Q: What surface does the binder cover on its target, an NAD(P)H-dependent oxidoreductase from Actinomycetes?

A: It covers a helix, a neighbouring strand rich in glutamate and the loop between them, all near the N-terminus.

Q: The target sequence is MPRIGIIVGSIAKNSINRTVANNVAALLPEGFEAEFLEFAELPMYSYDHDAAYPEVALAWKDAIASVDGVIIVTPEYSRSIPGVLKNALDWAARPWGQGSFNGKPVAIMGASIGAAGTAAAQQHLRAILGHYNAPTMGQPETFFQYNADAFGADGTVQDEASAAVLRGFAEAAAAFVGAQVSVNA

The starting minibinder is MAKTIRELAEAARRETGRRFVYYLLAPAEKSGRYKIQLVDEDNRSVVRWVPAEDIDAETLKKAGKYRRIDD

Predicted complex (target, then binder):
Amino acid sequence: MPRIGIIVGSIAKNSINRTVANNVAALLPEGFEAEFLEFAELPMYSYDHDAAYPEVALAWKDAIASVDGVIIVTPEYSRSIPGVLKNALDWAARPWGQGSFNGKPVAIMGASIGAAGTAAAQQHLRAILGHYNAPTMGQPETFFQYNADAFGADGTVQDEASAAVLRGFAEAAAAFVGAQVSVNA
Amino acid sequence: MAKTIRELAEAARRETGRRFVYYLLAPAEKSGRYKIQLVDEDNRSVVRWVPAEDIDAETLKKAGKYRRIDD
Repeated sequence: MPRIGIIVGSIAKNSINRTVANNVAALLPEGFEAEFLEFAELPMYSYDHDAAYPEVALAWKDAIASVDGVIIVTPEYSRSIPGVLKNALDWAARPWGQGSFNGKPVAIMGASIGAAGTAAAQQHLRAILGHYNAPTMGQPETFFQYNADAFGADGTVQDEASAAVLRGFAEAAAAFVGAQVSVNA
Repeated sequence: MAKTIRELAEAARRETGRRFVYYLLAPAEKSGRYKIQLVDEDNRSVVRWVPAEDIDAETLKKAGKYRRIDD
């Protein structure tokens, strides 16, 4: 079965993007496995590490290599992606010639309480992924406005319209990853 | 062969290194498989698909609700 790695751009323990990401994982169609990929323990990237990557960074790159595609669910900090997410992406992109996202299918979305739904962060992220040569799903664009009333106490989406948006994203992301796996096989 | 939810969660723990505390079990629409969403203490999911015959009868009875993995 194709396996999707899920990256949440926030490391905050109770982040809305983690809640949304869990619902996306739950809404993946049959035939797709999923797991979250961890990056909170990464040190700050420096070019000085390229000759001797720390074990935590090698484990991070291995986690990305082990999945067939990636879903990124990111908040928007300062009209961009969070610094911790950028740091994780930098570690994955290096050493030179060993970029973990090269040829890796990616679908992106994000959630915020504001109507913009992380749209600016997603534009920056598309430019980053383009540099990595990561096939990136173009549609749908999912700028999810989070409303706590749409979710139950367990974090499960209960509002039908919100569930439809998240299901539509999950299904499109899975179809995108599945199509890329078939072409590259 | 048929596994309890604890055995399924332990298999996922060995694979991922994470300890799971909640689960949701739901039947697939078409295949006789079940989706198992396992959730850890940090609210991070793992999703797997398991044939119904590989899940014990008591665990199957608990499908459809988000539940804590029992001690």

What kind of evidence is there?

A: Every structure and binding outcome here is computed, and none is measured.

Q: The first candidate changes binder Arg44 to Tyr, Trp49 to Thr and Tyr66 to Phe. On the target, Arg44 pairs with Glu38 near Arg18 and Phe36, Trp49 rests against Met1, Pro29 and Glu30, and Tyr66 meets Asp154. What happens?

A: It is far less likely to bind, by the model, and has no reliable placement. No single substitution can be blamed from this.

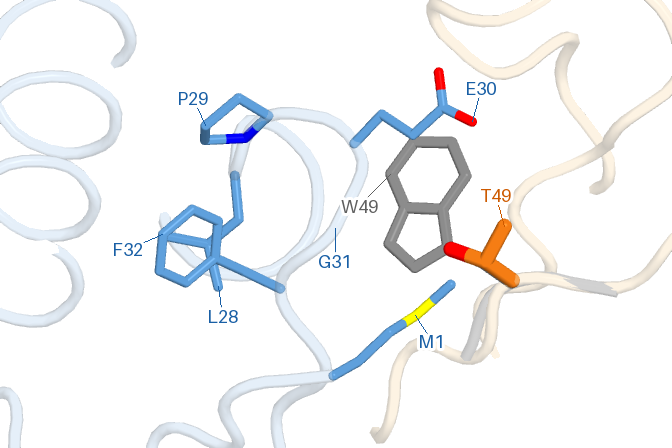
Trp49 to Thr, overlaid on the earlier pose near target Met1, Pro29 and Glu30, with the old side chain gray, the new one orange and target residues blue. These views use one predicted model apiece and draw its polar contacts as dashes; only those that persist from model to model count as bonds in the text.

Q: And binder Trp49 to Thr alone? The tryptophan also hydrogen-bonds to the backbone of target Phe32.

A: That is a far poorer predicted binder, again without a dependable pose. Threonine is probably too small to replace the indole's broad face or reach that backbone.

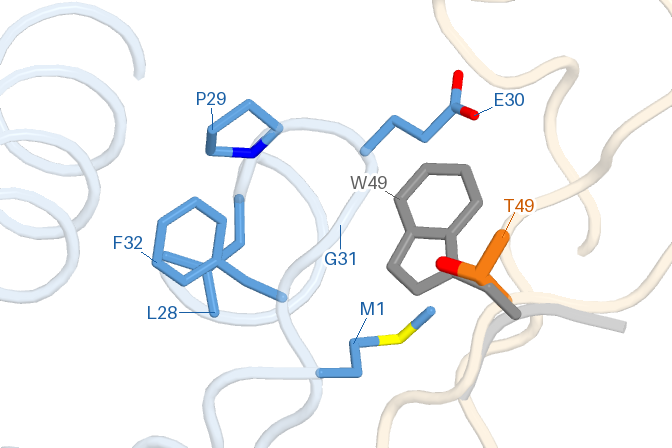
Trp49 to Thr beside target Met1 and the loop from Leu28 to Phe32.

Q: Next come binder Arg44 to Asn, Arg48 to His and Ile55 to Val. Arg48 forms salt bridges with target Glu33 and Glu35 near target Arg3, while Ile55 makes no lasting contact.

A: These are expected to enhance affinity, and the candidate becomes the current lead. Asn44 hydrogen-bonds to target Arg18 and Glu38, and His48 to target Glu33. The binder's own Arg18 gains a salt bridge with target Glu35. Removing positive charge near target arginines may help, though no substitution is isolated.

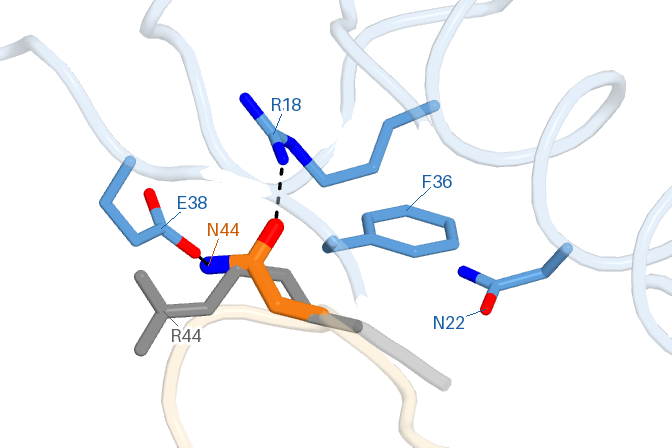
Arg44 to Asn among target Arg18, Asn22, Phe36 and Glu38.

Q: What about binder Ser31 to Asp, Glu41 to Gln and His48 to Val? On the target, Ser31 hydrogen-bonds to Glu30, Glu41 grazes Lys13 and His48 bonds to Glu33.

A: Binding becomes much less likely, by the model, and the pose is uncertain. Aspartate may repel target Glu30, and valine's side chain cannot hydrogen-bond.

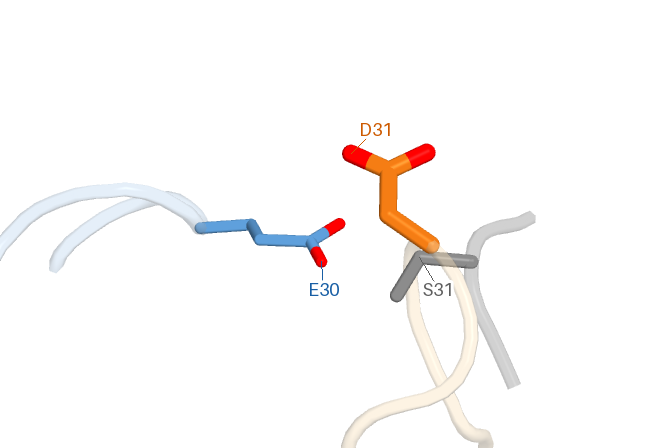
Ser31 to Asp, superimposed on the earlier pose beside target Glu30.

Q: Suppose binder Arg18 goes to Gln, Asp42 to Ser and Val46 to Ala. On the target, that arginine pairs with Glu35 and Glu38, Asp42 brushes Lys13 and Arg18, and Val46 leans on Glu35.

A: Affinity is expected to fall sharply, and no convincing complex forms. Losing a positive charge opposite the acidic strand is one plausible cause.

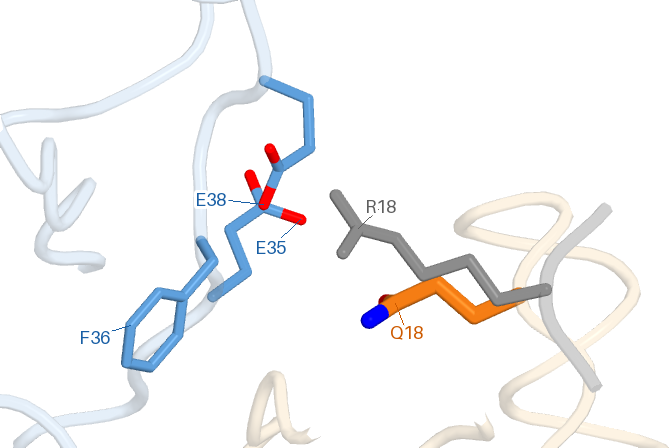
Binder Arg18 to Gln near target Glu35, Phe36 and Glu38.

Q: How does binder Val21 to Lys fare? This strand residue has no steady contact with the target.

A: It gives a better predicted binder and is carried forward. The lysine makes no steady contact either, and binder Asn43 loses a hydrogen bond to target Asn22, so the contacts don't explain the gain.

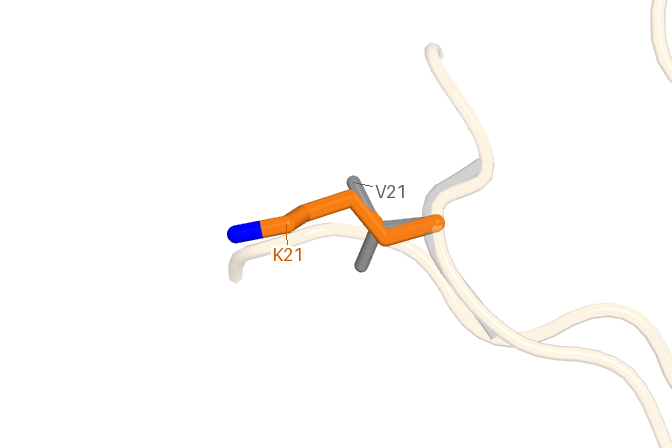
Val21 to Lys, with no target residue near enough to draw.

Q: Now take binder Arg18 to Ile, Asn43 to Asp and Asn44 to Trp. On the target, the arginine pairs with Glu35 and Glu38, Asn43 bonds to Lys13, Asn14 and Asn22, and Asn44 to Arg18 and Glu38.

A: The result is a much poorer predicted binder with no settled pose. It trades a positive charge for a negative one near the acidic strand, and tryptophan may crowd a polar site.

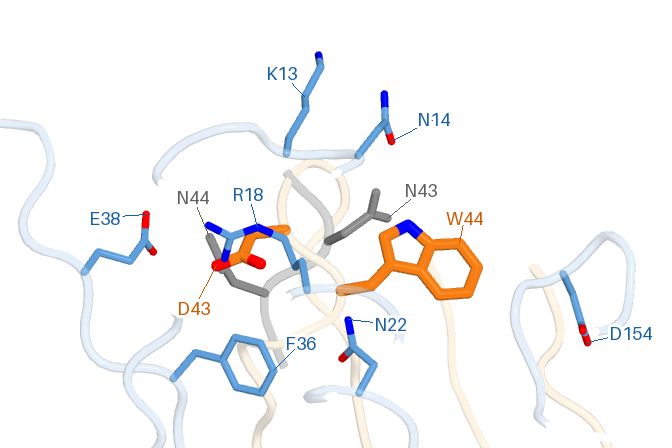
Asn43 to Asp and Asn44 to Trp, overlaid on the earlier pose near target Lys13, Arg18, Asn22 and Glu38.

Q: And binder Thr16 to Ile, Arg33 to Ile and Ser45 to Tyr? Thr16 skims target Glu35, and Arg33 target Glu30. Ser45 hydrogen-bonds to target Asn22 and pairs backbones with target Phe36.

A: By the model, this is far less likely to bind, and it cannot be placed reliably. Tyrosine may be too bulky where the binder's strand meets the target's helix.

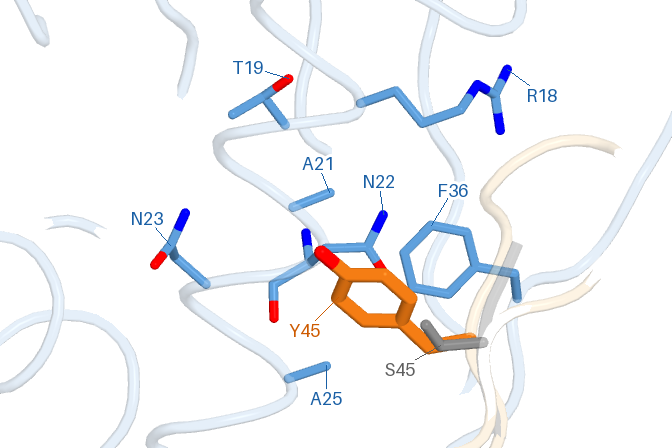
Ser45 to Tyr, laid over the earlier pose near target Arg18, Asn22 and Phe36.

Q: What of binder Ala28 to Leu, Lys30 to Pro and Asn44 to Arg? Ala28 lightly touches target Glu30, Lys30 has no stable contact, and Asn44 bridges target Arg18 and Glu38.

A: They are expected to reduce affinity greatly, leaving the pose unresolved. Proline could distort the binder's loop, and arginine restores a charge near target Arg18.

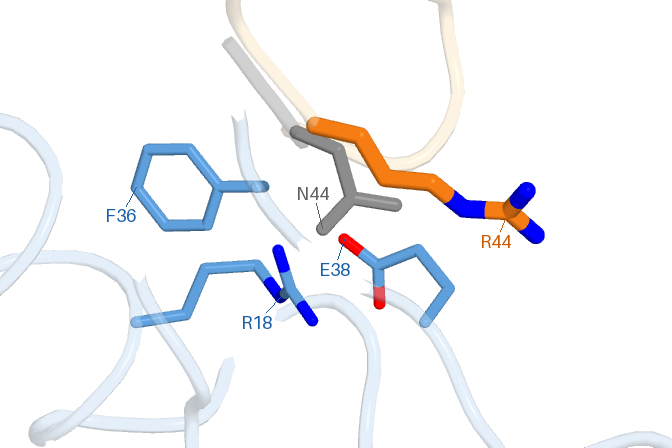
Asn44 to Arg beside target Arg18, Phe36 and Glu38.

Q: Another candidate combines binder Asn44 to Arg, His48 to Arg and Tyr66 to Arg. The first two hydrogen-bond along the acidic strand, while Tyr66 grazes target Asp154 and the helix.

A: This is a far poorer predicted binder. Arg66 bonds to the backbone of target Asp154. Arg44 and Arg48 regain their salt bridges but sit near target Arg18 and Arg3, and binder Arg18 loses its own bridges. Repulsion and competition for the glutamates may outweigh the gains.

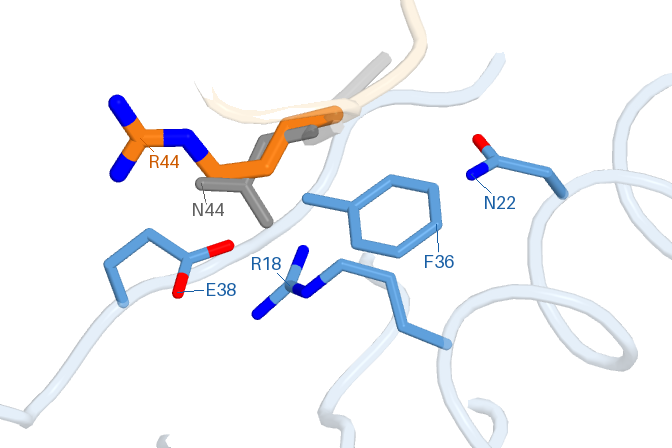
Asn44 to Arg among target Arg18, Asn22, Phe36 and Glu38.

Q: How about binder Arg33 to Lys, Val39 to Phe and Val46 to Ala? On the target, Arg33 brushes Glu30, Val39 just reaches Asn22 and Val46 rests on Glu35.

A: The candidate is more likely to bind, by the model, and becomes the current lead. Phe39 lies against target Asn22, while Lys33 and Ala46 make only glancing contact. The ring may fill space beside the helix, though the credit cannot be divided.

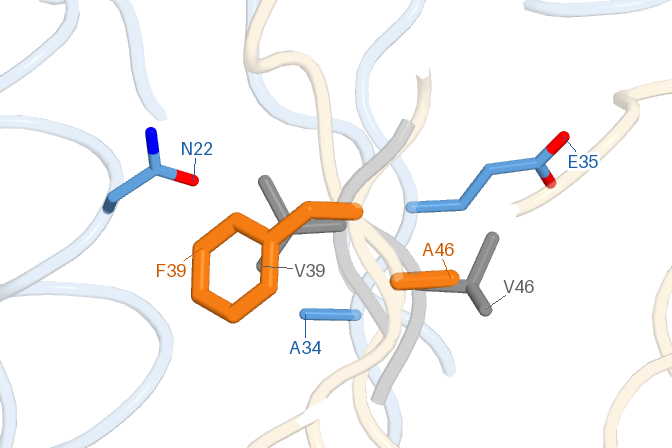
Val46 to Ala and Val39 to Phe with target Asn22, Ala34 and Glu35.

Q: Consider binder Gln37 to Asn, His48 to Asn and Trp49 to His. On the target, Gln37 bonds to the Asn22 backbone and touches Ala26, His48 bonds to Glu33, and Trp49 to the Phe32 backbone.

A: A large drop in affinity is expected, with no trustworthy pose. Each replacement is smaller and may fall short of its partner.

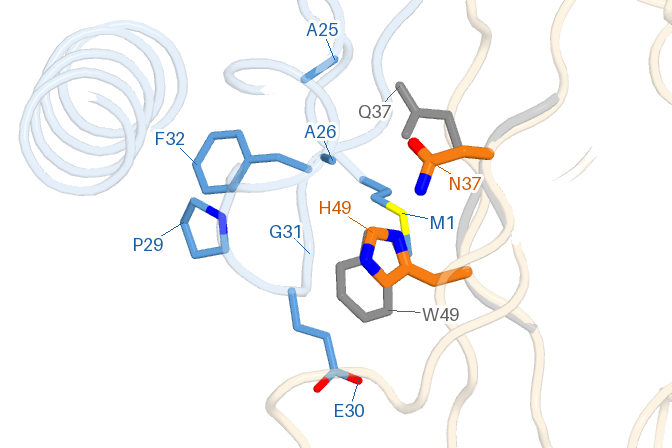
Trp49 to His and Gln37 to Asn, overlaid on the earlier pose near target Ala26, Glu30 and Phe32.

Q: What follows from binder Leu60 to Lys, Tyr66 to Arg and Asp70 to Glu? Only Tyr66 has a steady contact, with target Asp154.

A: A better predicted binder results, and it takes over as the current lead. Arg66 keeps that contact and adds a hydrogen bond to the aspartate's backbone, while the others stay clear. The bond may help, but it also appears in the earlier, much poorer candidate that restores Arg44 and Arg48.

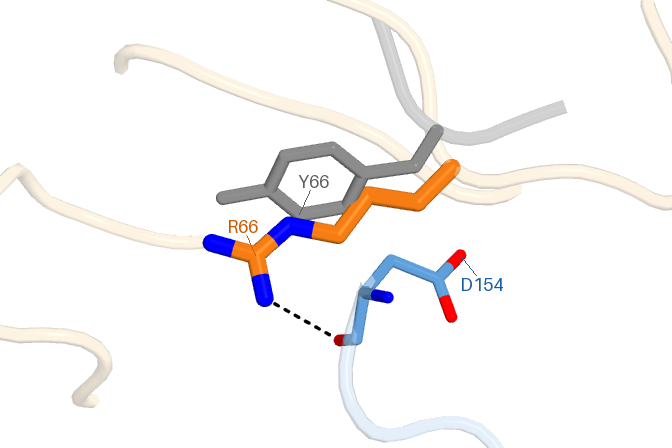
Tyr66 to Arg beside target Asp154.

Q: And binder Ala46 to Met, Trp49 to His and Arg66 to Tyr? On the target, Ala46 skims Ala34 and Glu35, Trp49 covers Met1, Pro29 and Glu30, and Arg66 bonds to Asp154.

A: This is expected to reduce affinity. Met46 touches target Glu35. His49 keeps target Met1 and bonds to Glu33 but gives up Pro29, Glu30 and Phe32, and Tyr66 loses the backbone bond. Those losses probably outweigh the new contacts.

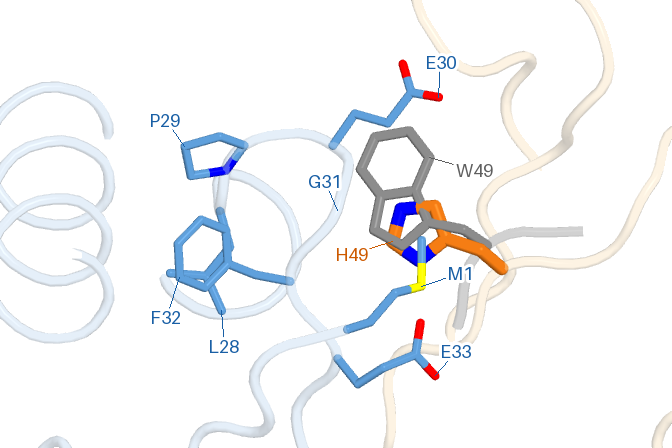
Trp49 to His near target Met1, Pro29, Phe32 and Glu33.

Q: What about binder Gln37 to Tyr, Trp49 to Thr and Arg66 to Leu? The original side chains bond to the target backbone at Asn22, Phe32 and Asp154, respectively.

A: Binding is far less likely, by the model, and no clear pose emerges. Thr49 could suffice, given its effect alone.

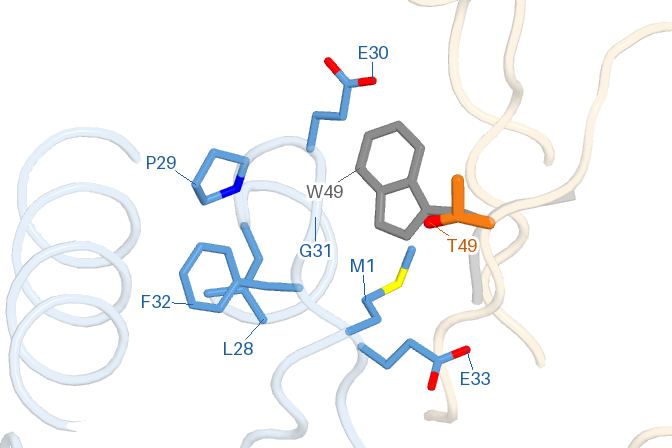
Trp49 to Thr, superimposed on the earlier pose near target Met1, Pro29 and Phe32.

Q: Which design comes out best?

A: The candidate that adds Lys60, Arg66 and Glu70 is a far better predicted binder than the start, with a confidently modelled interface. Its sequence is MAKTIRELAEAARRETGRRFKYYLLAPAEKSGKYKIQLFDEDNNSAVHWVPAEDVDAETKKKAGKRRRIED

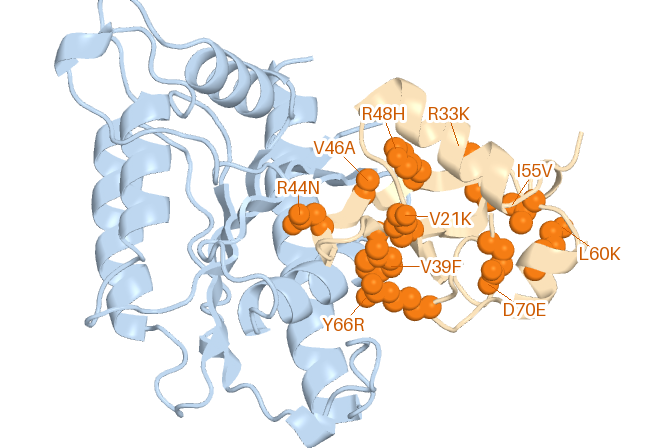
The final complex, with the target pale blue, the binder pale orange and side chains that differ from the start as orange spheres.

Q: What does this target want from a binder?

A: The predictions favor a strand whose Ser45 and Val47 pair backbones with target Phe36 and Ala34, followed by a large aromatic, Trp49, against the target's loop. That tryptophan has the clearest support, since most other evidence comes from grouped substitutions.

They also favor neutral hydrogen-bonding side chains at binder positions 44 and 48, and binder Arg18 facing target Glu38. Binder Gln37 and Phe39 lie along the target's helix, while Ser31 meets target Glu30 and Arg66 meets target Asp154. Lysine is preferred to valine at binder position 21, for unclear reasons.

They argue against shrinking Trp49 and, more tentatively, against bulk at binder positions 44 and 45, an acid at 31, losing binder Arg18, or placing arginines beside the target's own.